The target is the cytochrome bc1 complex Rieske iron-sulfur subunit of an Actinomycetes bacterium: MSRRTAFVRNNGMSEAGDPSFTILYSRCVHLGCPVQPNGPIDEDSIKKIKNVELRPVLAQSFGCPCHGGQYNAEGNRTAGPPVRSLDRYSFSIRNGKLILGELFAVGNVSGTGANATISRFPWSVPGTHVDGLESWLYPLVPSQVTG

The starting antibody Fv, numbered sequentially along each chain: VH: EVKLHQSGAELVNPGASVKISCKAPGYTFPSIYIEWVKQRPGHGLEWIGEIEPGYGNINYNEKFKDKATFTADTSSNTAYMQLSSLTSDDSAVYYCAKDNIIYWGQGTTVTVSS VL: DIELTQSPSSMYASLGERVTITCKASQDIGELLNWFQQKPGKSPKTLIYHADILEDGVPSRFSGSGSGQDYSLIISSLEFEDMGIYYCLQFYEDPDTFGGGTKLELK

Structure prediction before any mutation:
Amino acid sequence: MSRRTAFVRNNGMSEAGDPSFTILYSRCVHLGCPVQPNGPIDEDSIKKIKNVELRPVLAQSFGCPCHGGQYNAEGNRTAGPPVRSLDRYSFSIRNGKLILGELFAVGNVSGTGANATISRFPWSVPGTHVDGLESWLYPLVPSQVTG
Amino acid sequence: EVKLHQSGAELVNPGASVKISCKAPGYTFPSIYIEWVKQRPGHGLEWIGEIEPGYGNINYNEKFKDKATFTADTSSNTAYMQLSSLTSDDSAVYYCAKDNIIYWGQGTTVTVSS
Amino acid sequence: DIELTQSPSSMYASLGERVTITCKASQDIGELLNWFQQKPGKSPKTLIYHADILEDGVPSRFSGSGSGQDYSLIISSLEFEDMGIYYCLQFYEDPDTFGGGTKLELK
């Protein structure tokens, strides 16, 4: 049985008063190797939602063991061959429960935690690796196209 | 509001194969799981398995791994289930569903004739 | 595989009556359980997801409760349109499994 892994950071409350989380998918955007947190996981608080295992983390960086990709706490690439940020899960909060939403591709993240501005990779799917030519077509901080 | 639209009813001969389609809203299709469920008349429901088109993940219920084959076409936002070597036990209504089986398609009736 | 045992398998109830249907799992499923209604010839319609969250557009007379292994669907005041078969589903682990159903008929 394959099960996806994601890292969850609790950002506290947003300025709007809503609980805020950063939920990063654990697969490197280069060739799909599992990234590893460079710091600890709260192993006693691991949560499972059907096909996803959520691993709680504090703010920390992540490393890809395969080709030396590195990502910061927001999932932005800091070293190595990746050309965009880690994919993220969306979420909602209902009845005090975190409801995991859809996985989406991320181009770049400005800011941190509850104050982050997440630039989606437009017209792209999660898991589609953007090596070489396609990174020229989708800038790291893409402008909004229609909306 | 997500709508799943399935292909129409099928009347097929024993030993043949059938392919059922399930079309989903386009811009979120690769990031979701499309799940398949069998319901026989007068029987309960059985989970056949699931496909996630974006990463290509496929999970079959062990009971159906030799009966069902999942594919998807992200350009048309359509998931497919092929049922092979049909017998009368395969006569059923087949549903696609998404979001941990919260949203259901309208169902596709497969009838395996004599 | 996780077994879900629904009770009762069928029942008769009067308009306005409070109806309770139960679903017992063979292990703790962490509230990862949905309730569906199905009318003859129709596709299932989700009522409750994650044990106790009411789906949009579902009347407030429906509610869900439970934790661990024991879950309930409650109809606070039965209406004519509530006749049909009710199912629970767990999605805690593969394969997803369904309860055997509860047929609800008007007395």

All structures and effects on binding are computed predictions, not measurements.

Design 1. What do heavy E52D, heavy Y55L and light I53L do? Heavy E52 forms a salt bridge with target R4, heavy Y55 hydrogen-bonds to target D87 and G127, and light I53 touches target R94, N95 and I99.

Result: The design ranks far worse, with no reliable pose. Aspartate may fall short of the arginine, and leucine lacks tyrosine's hydroxyl.

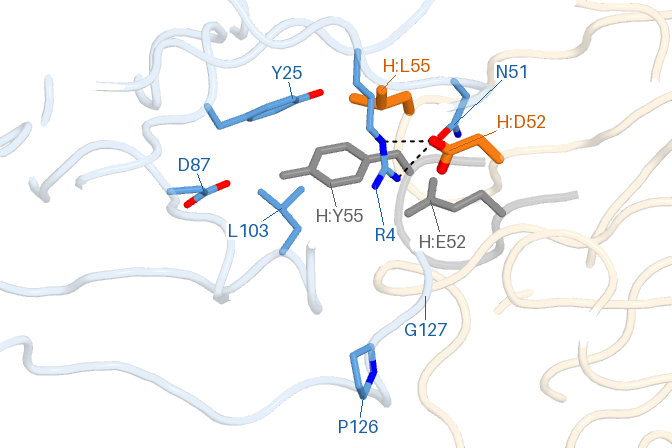
Heavy Y55L and E52D near target R4, Y25 and D87, with old side chains gray, new ones orange and target residues blue. In every panel, a dashed line is a polar contact in that particular model; the text goes by what most predictions agree on, which may be fewer bonds.

Design 2. What about heavy P30V, heavy G54H and light D94L? Heavy P30 rests on target V125, heavy G54 grazes target P126, and light D94 grazes target K50.

Result: Predicted affinity rises sharply, and this becomes the parent sequence. Heavy V30 meets target E102, heavy H54 meets target V125, and light L94 lies against target M1, K50 and N51. Heavy S31 gains hydrogen bonds with target R4 and L103. Fuller packing probably helps, though no mutation is isolated.

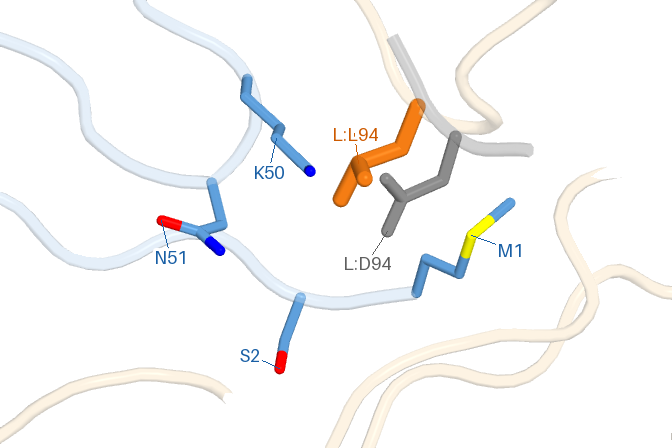
Light D94L near target M1, K50 and N51.

Design 3. How do heavy V30T, heavy H54G and light L94D fare? They replace the side chains touching target E102, V125 and the M1 patch, respectively.

Result: A much weaker binder is expected. Heavy T30 and G54 only skim target W123. Light D94 hydrogen-bonds to target N51, apparently too little to offset the lost packing.

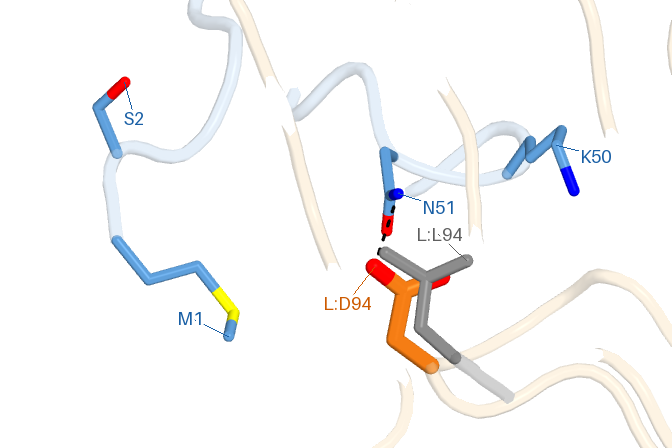
Light L94D near target M1, K50 and N51.

Design 4. What follows from heavy F29L, heavy E52Y and light L94M? Heavy F29 brushes the target's P122 loop, heavy E52 pairs with target R4, and light L94 covers target M1.

Result: The calculation strongly disfavors it and finds no dependable pose. Losing the salt bridge is one plausible cause.

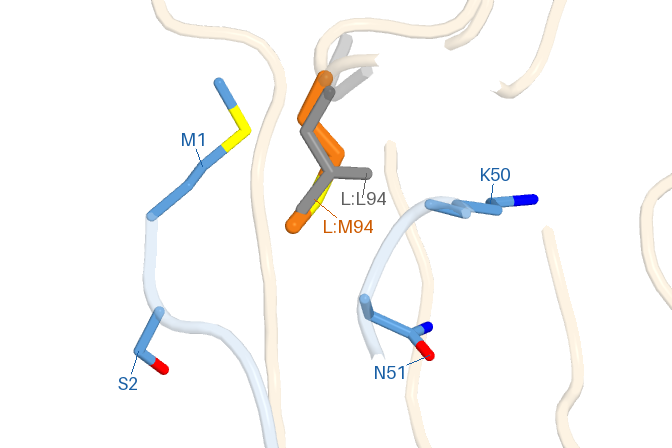
Light L94M, overlaid on the parent's pose, near target M1, K50 and N51.

Design 5. What happens with heavy Y33W, N57D and D99N? Heavy Y33 contacts target R4 and N51, heavy N57 grazes that arginine, and heavy D99 sits near the like-charged target E102.

Result: It is predicted to bind more tightly and becomes the parent sequence. Heavy W33 keeps the tyrosine's contacts, heavy D57 forms a salt bridge with target R4, and heavy N99 is uncharged. Better charge matching is the likely reason. Heavy H54 also shifts onto target W123, whose backbone now hydrogen-bonds to that of heavy T28.

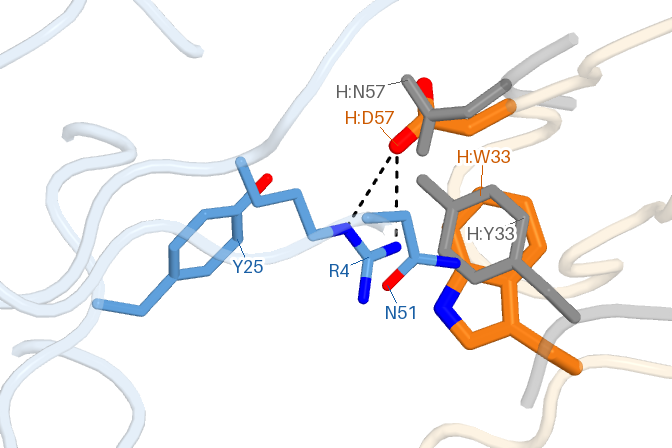
Heavy Y33W and N57D near target R4, Y25 and N51.

Design 6. What do heavy T28P, F29S and W33I change? Heavy T28 and F29 lean on target P122, and heavy W33 on target R4 and N51.

Result: It ranks about the same, so the parent sequence stays. Heavy P28 keeps the backbone bond to target W123. Heavy S29 gains one to target A105 and touches target R120, perhaps balancing the packing lost with heavy I33.

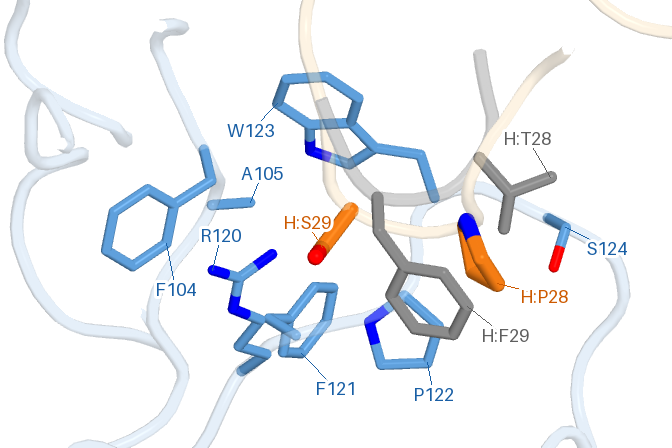
Heavy F29S and T28P near target A105, R120, P122 and W123.

Design 7. How about heavy V30F, heavy H54W and light L94H? The old residues contact target E102, W123 and the M1 patch, respectively.

Result: Predicted affinity falls steeply, and the pose is uncertain. The larger rings may crowd these sites.

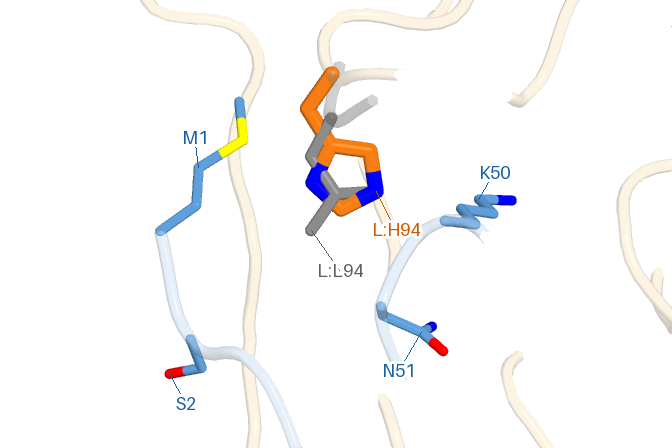
Light L94H near target M1, K50 and N51.

Design 8. What comes of heavy N59P, light E31L and light Y92K? Heavy N59 hydrogen-bonds to the backbone of target S2, light E31 pairs with target K97, and light Y92 contacts target K48 and K50.

Result: This ranks far worse and yields no trustworthy pose. Removing the polar partners while placing a lysine among target lysines could explain it.

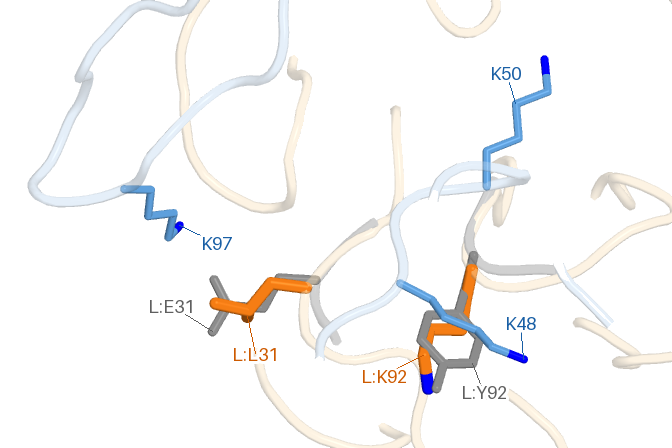
Light Y92K and E31L near target K48, K50 and K97.

Design 9. What is the effect of heavy T28Y, I32N and H54V? Heavy T28 and H54 both engage target W123, while heavy I32 brushes target E102.

Result: It is predicted to bind much more weakly. The pose shifts, bringing heavy Y28 to target E102 and heavy V54 to target G127, with heavy N32 making little contact. Backbone bonds to target W123 and L103 disappear, which probably contributes.

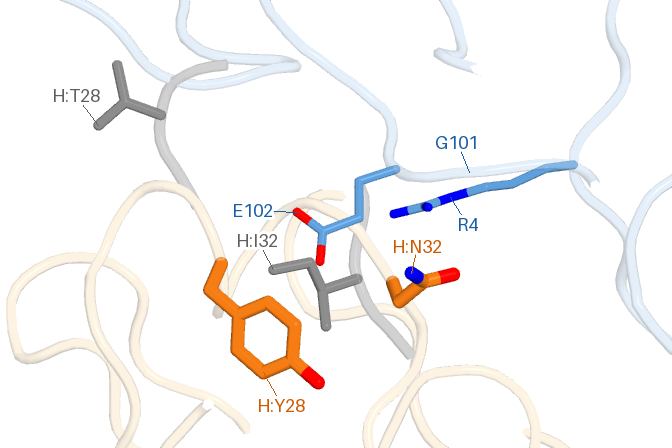
Heavy T28Y and I32N near target R4 and E102, with the parent overlaid on the new pose.

Design 10. How do heavy F29Y, Y55D and N99L compare? Heavy F29 touches target P122, heavy Y55 contacts target Y25, R27, D87 and W123, and heavy N99 grazes target E102.

Result: The design is strongly disfavored by the calculation. Heavy Y29 and L99 make only glancing contact. Heavy D55 pairs with target R4, seemingly a poor trade for the ring's broad packing.

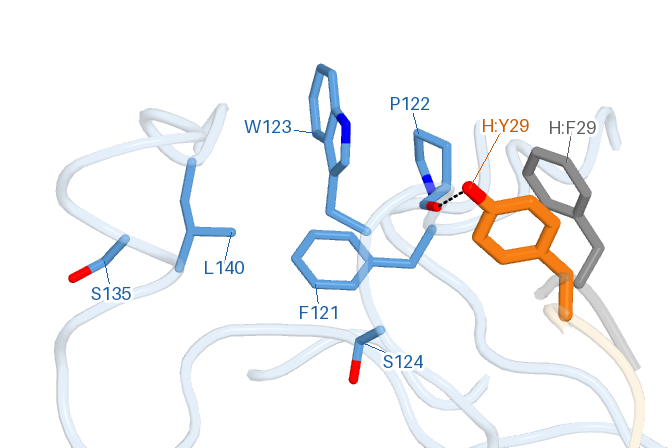
Heavy F29Y near target F121, P122 and W123.

Design 11. What if heavy F29Y comes with heavy H54Y and light F91W? Heavy F29 and H54 rest on target P122 and W123, and light F91 on target I49 and K50.

Result: It ranks worse. The new rings keep those contacts, but backbone bonds from heavy T28 to target W123 and from light position 91 to target K50 are lost, possibly at a cost.

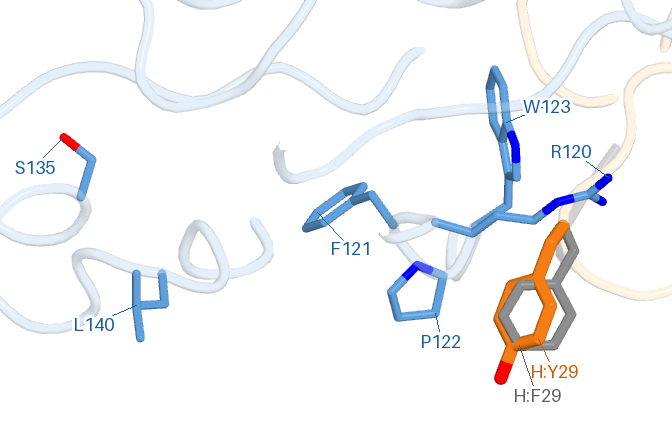
Heavy F29Y near target R120, P122 and W123.

Design 12. What about heavy Y27L, heavy W33S and light L94W? Heavy Y27 skims target W123, heavy W33 covers target R4 and N51, and light L94 covers target M1, K50 and N51.

Result: A far weaker binder is expected. Heavy L27 and S33 make little or no contact, and light W94 exchanges target K50 for S2. Thinner packing around target R4 and K50 may be responsible.

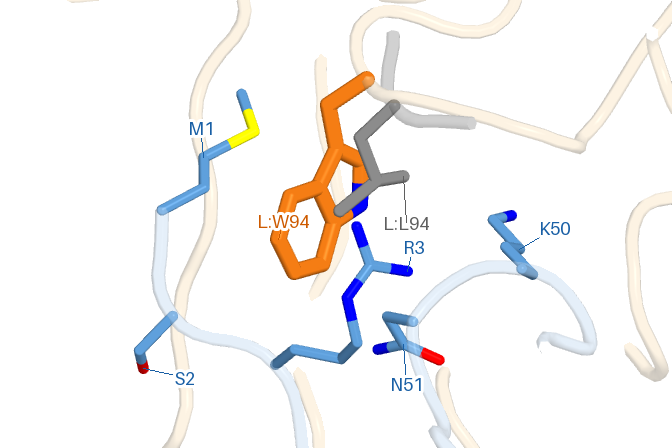
Light L94W near target M1, S2, K50 and N51.

Design 13. What if heavy F29Y comes with light Y49F and P95G? Heavy F29 touches target P122, light Y49 hydrogen-bonds to target R94, and light P95 touches target M1.

Result: Predicted affinity rises, making this the parent sequence. Heavy Y29 spreads over target R120, F121 and P122 and gains a backbone bond to target A105. Both light-chain contacts fade, as does the salt bridge from heavy E50 to target K50, while light L94 reaches target S2. Since heavy F29Y also appears in designs 10 and 11, any benefit probably depends on the accompanying mutations.

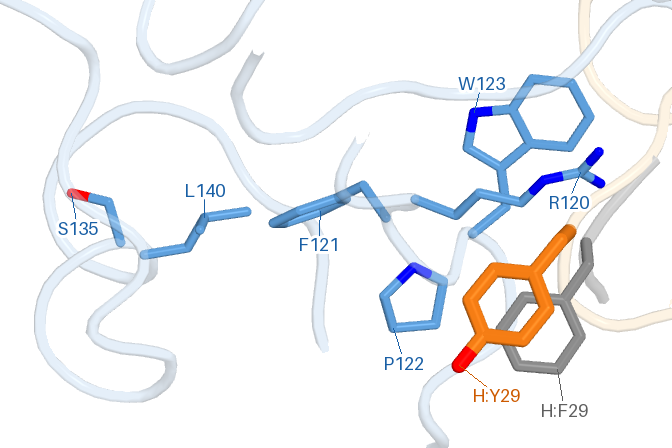
Heavy F29Y near target R120, F121 and P122.

Design 14. What do heavy Y29W, heavy E50W and light F91E do? Heavy Y29 lies along target R120 to P122, heavy E50 hydrogen-bonds to target N51, and light F91 now only brushes target I49 and K50.

Result: It ranks far worse, without a reliable pose. The tryptophans may be too bulky.

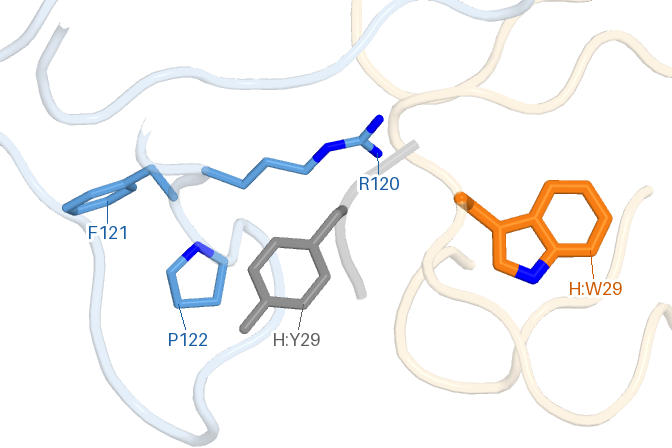
Heavy Y29W, overlaid on the parent's pose, near target R120, F121 and P122.

Design 15. How do the reversions heavy Y29F, heavy H54G and light L94D fare? The outgoing residues cover target R120 to P122, W123 and the M1 patch, respectively.

Result: Predicted affinity falls sharply. Heavy F29 and G54 largely disengage, and backbone bonds to target W123 and L103 vanish. Light D94 gains a salt bridge with target R3, but as in design 3, a polar contact seems not to replace the packing.

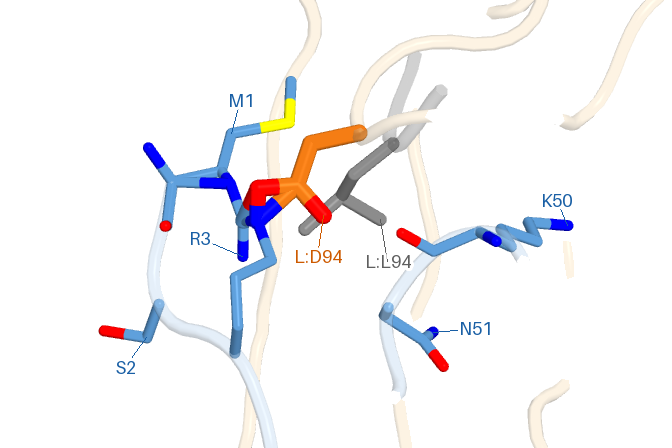
Light L94D near target M1, R3 and K50.

Design 16. What happens with heavy E35K, E50V and H54N? Heavy E35 pairs with target K50, heavy E50 hydrogen-bonds to target N51, and heavy H54 touches target W123.

Result: It is predicted to bind far more weakly, and no clear pose emerges. Repulsion between heavy K35 and target K50 is a likely contributor.

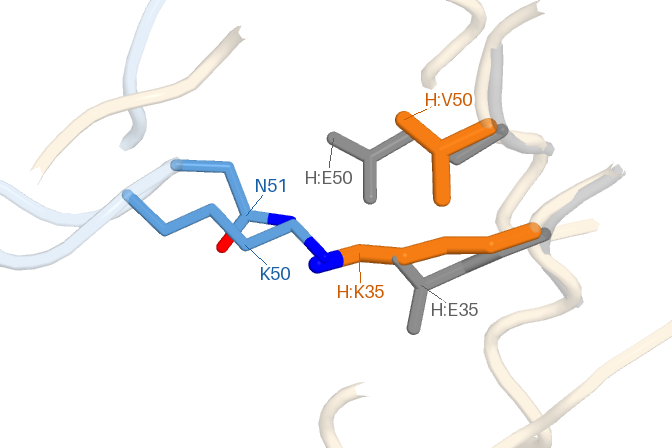
Heavy E50V and E35K, overlaid on the parent's pose, near target K50 and N51.

Design 13 is the best overall and ranks far better than the start. It carries heavy F29Y, P30V, Y33W, G54H, N57D and D99N, with light Y49F, D94L and P95G: VH: EVKLHQSGAELVNPGASVKISCKAPGYTYVSIWIEWVKQRPGHGLEWIGEIEPHYGDINYNEKFKDKATFTADTSSNTAYMQLSSLTSDDSAVYYCAKNNIIYWGQGTTVTVSS VL: DIELTQSPSSMYASLGERVTITCKASQDIGELLNWFQQKPGKSPKTLIFHADILEDGVPSRFSGSGSGQDYSLIISSLEFEDMGIYYCLQFYELGDTFGGGTKLELK

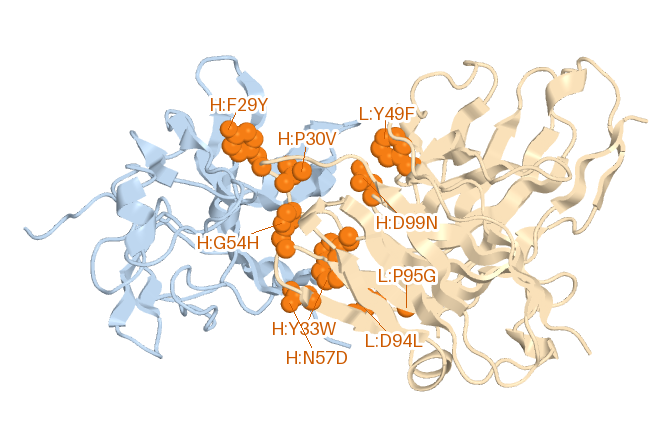
The final complex, with the target pale blue, the binder pale orange and the mutated side chains as orange spheres.

The predictions favor acidic side chains facing this target's basic ones: heavy E52 and D57 at target R4, heavy E35 and light D96 at target K50, and light E31 and D52 at target K97. Near target E102, they appear to prefer a neutral residue at heavy position 99.

For packing, they favor leucine at light position 94 against target M1, K50 and N51, a compact heavy V30, and rings at heavy H54 and Y55 beside target W123. Backbone bonds from heavy T28, Y29 and S31 hold target W123, A105 and L103. Heavy Y29 and W33 fit well, although smaller residues there are tolerated in one combination.

The calculation disfavors designs that remove or reverse the paired acids, replace heavy Y55 with a smaller residue, restore heavy G54 together with light D94, or put rings at heavy position 30 or light position 94. Because the mutations come in groups, each single-position preference remains an inference.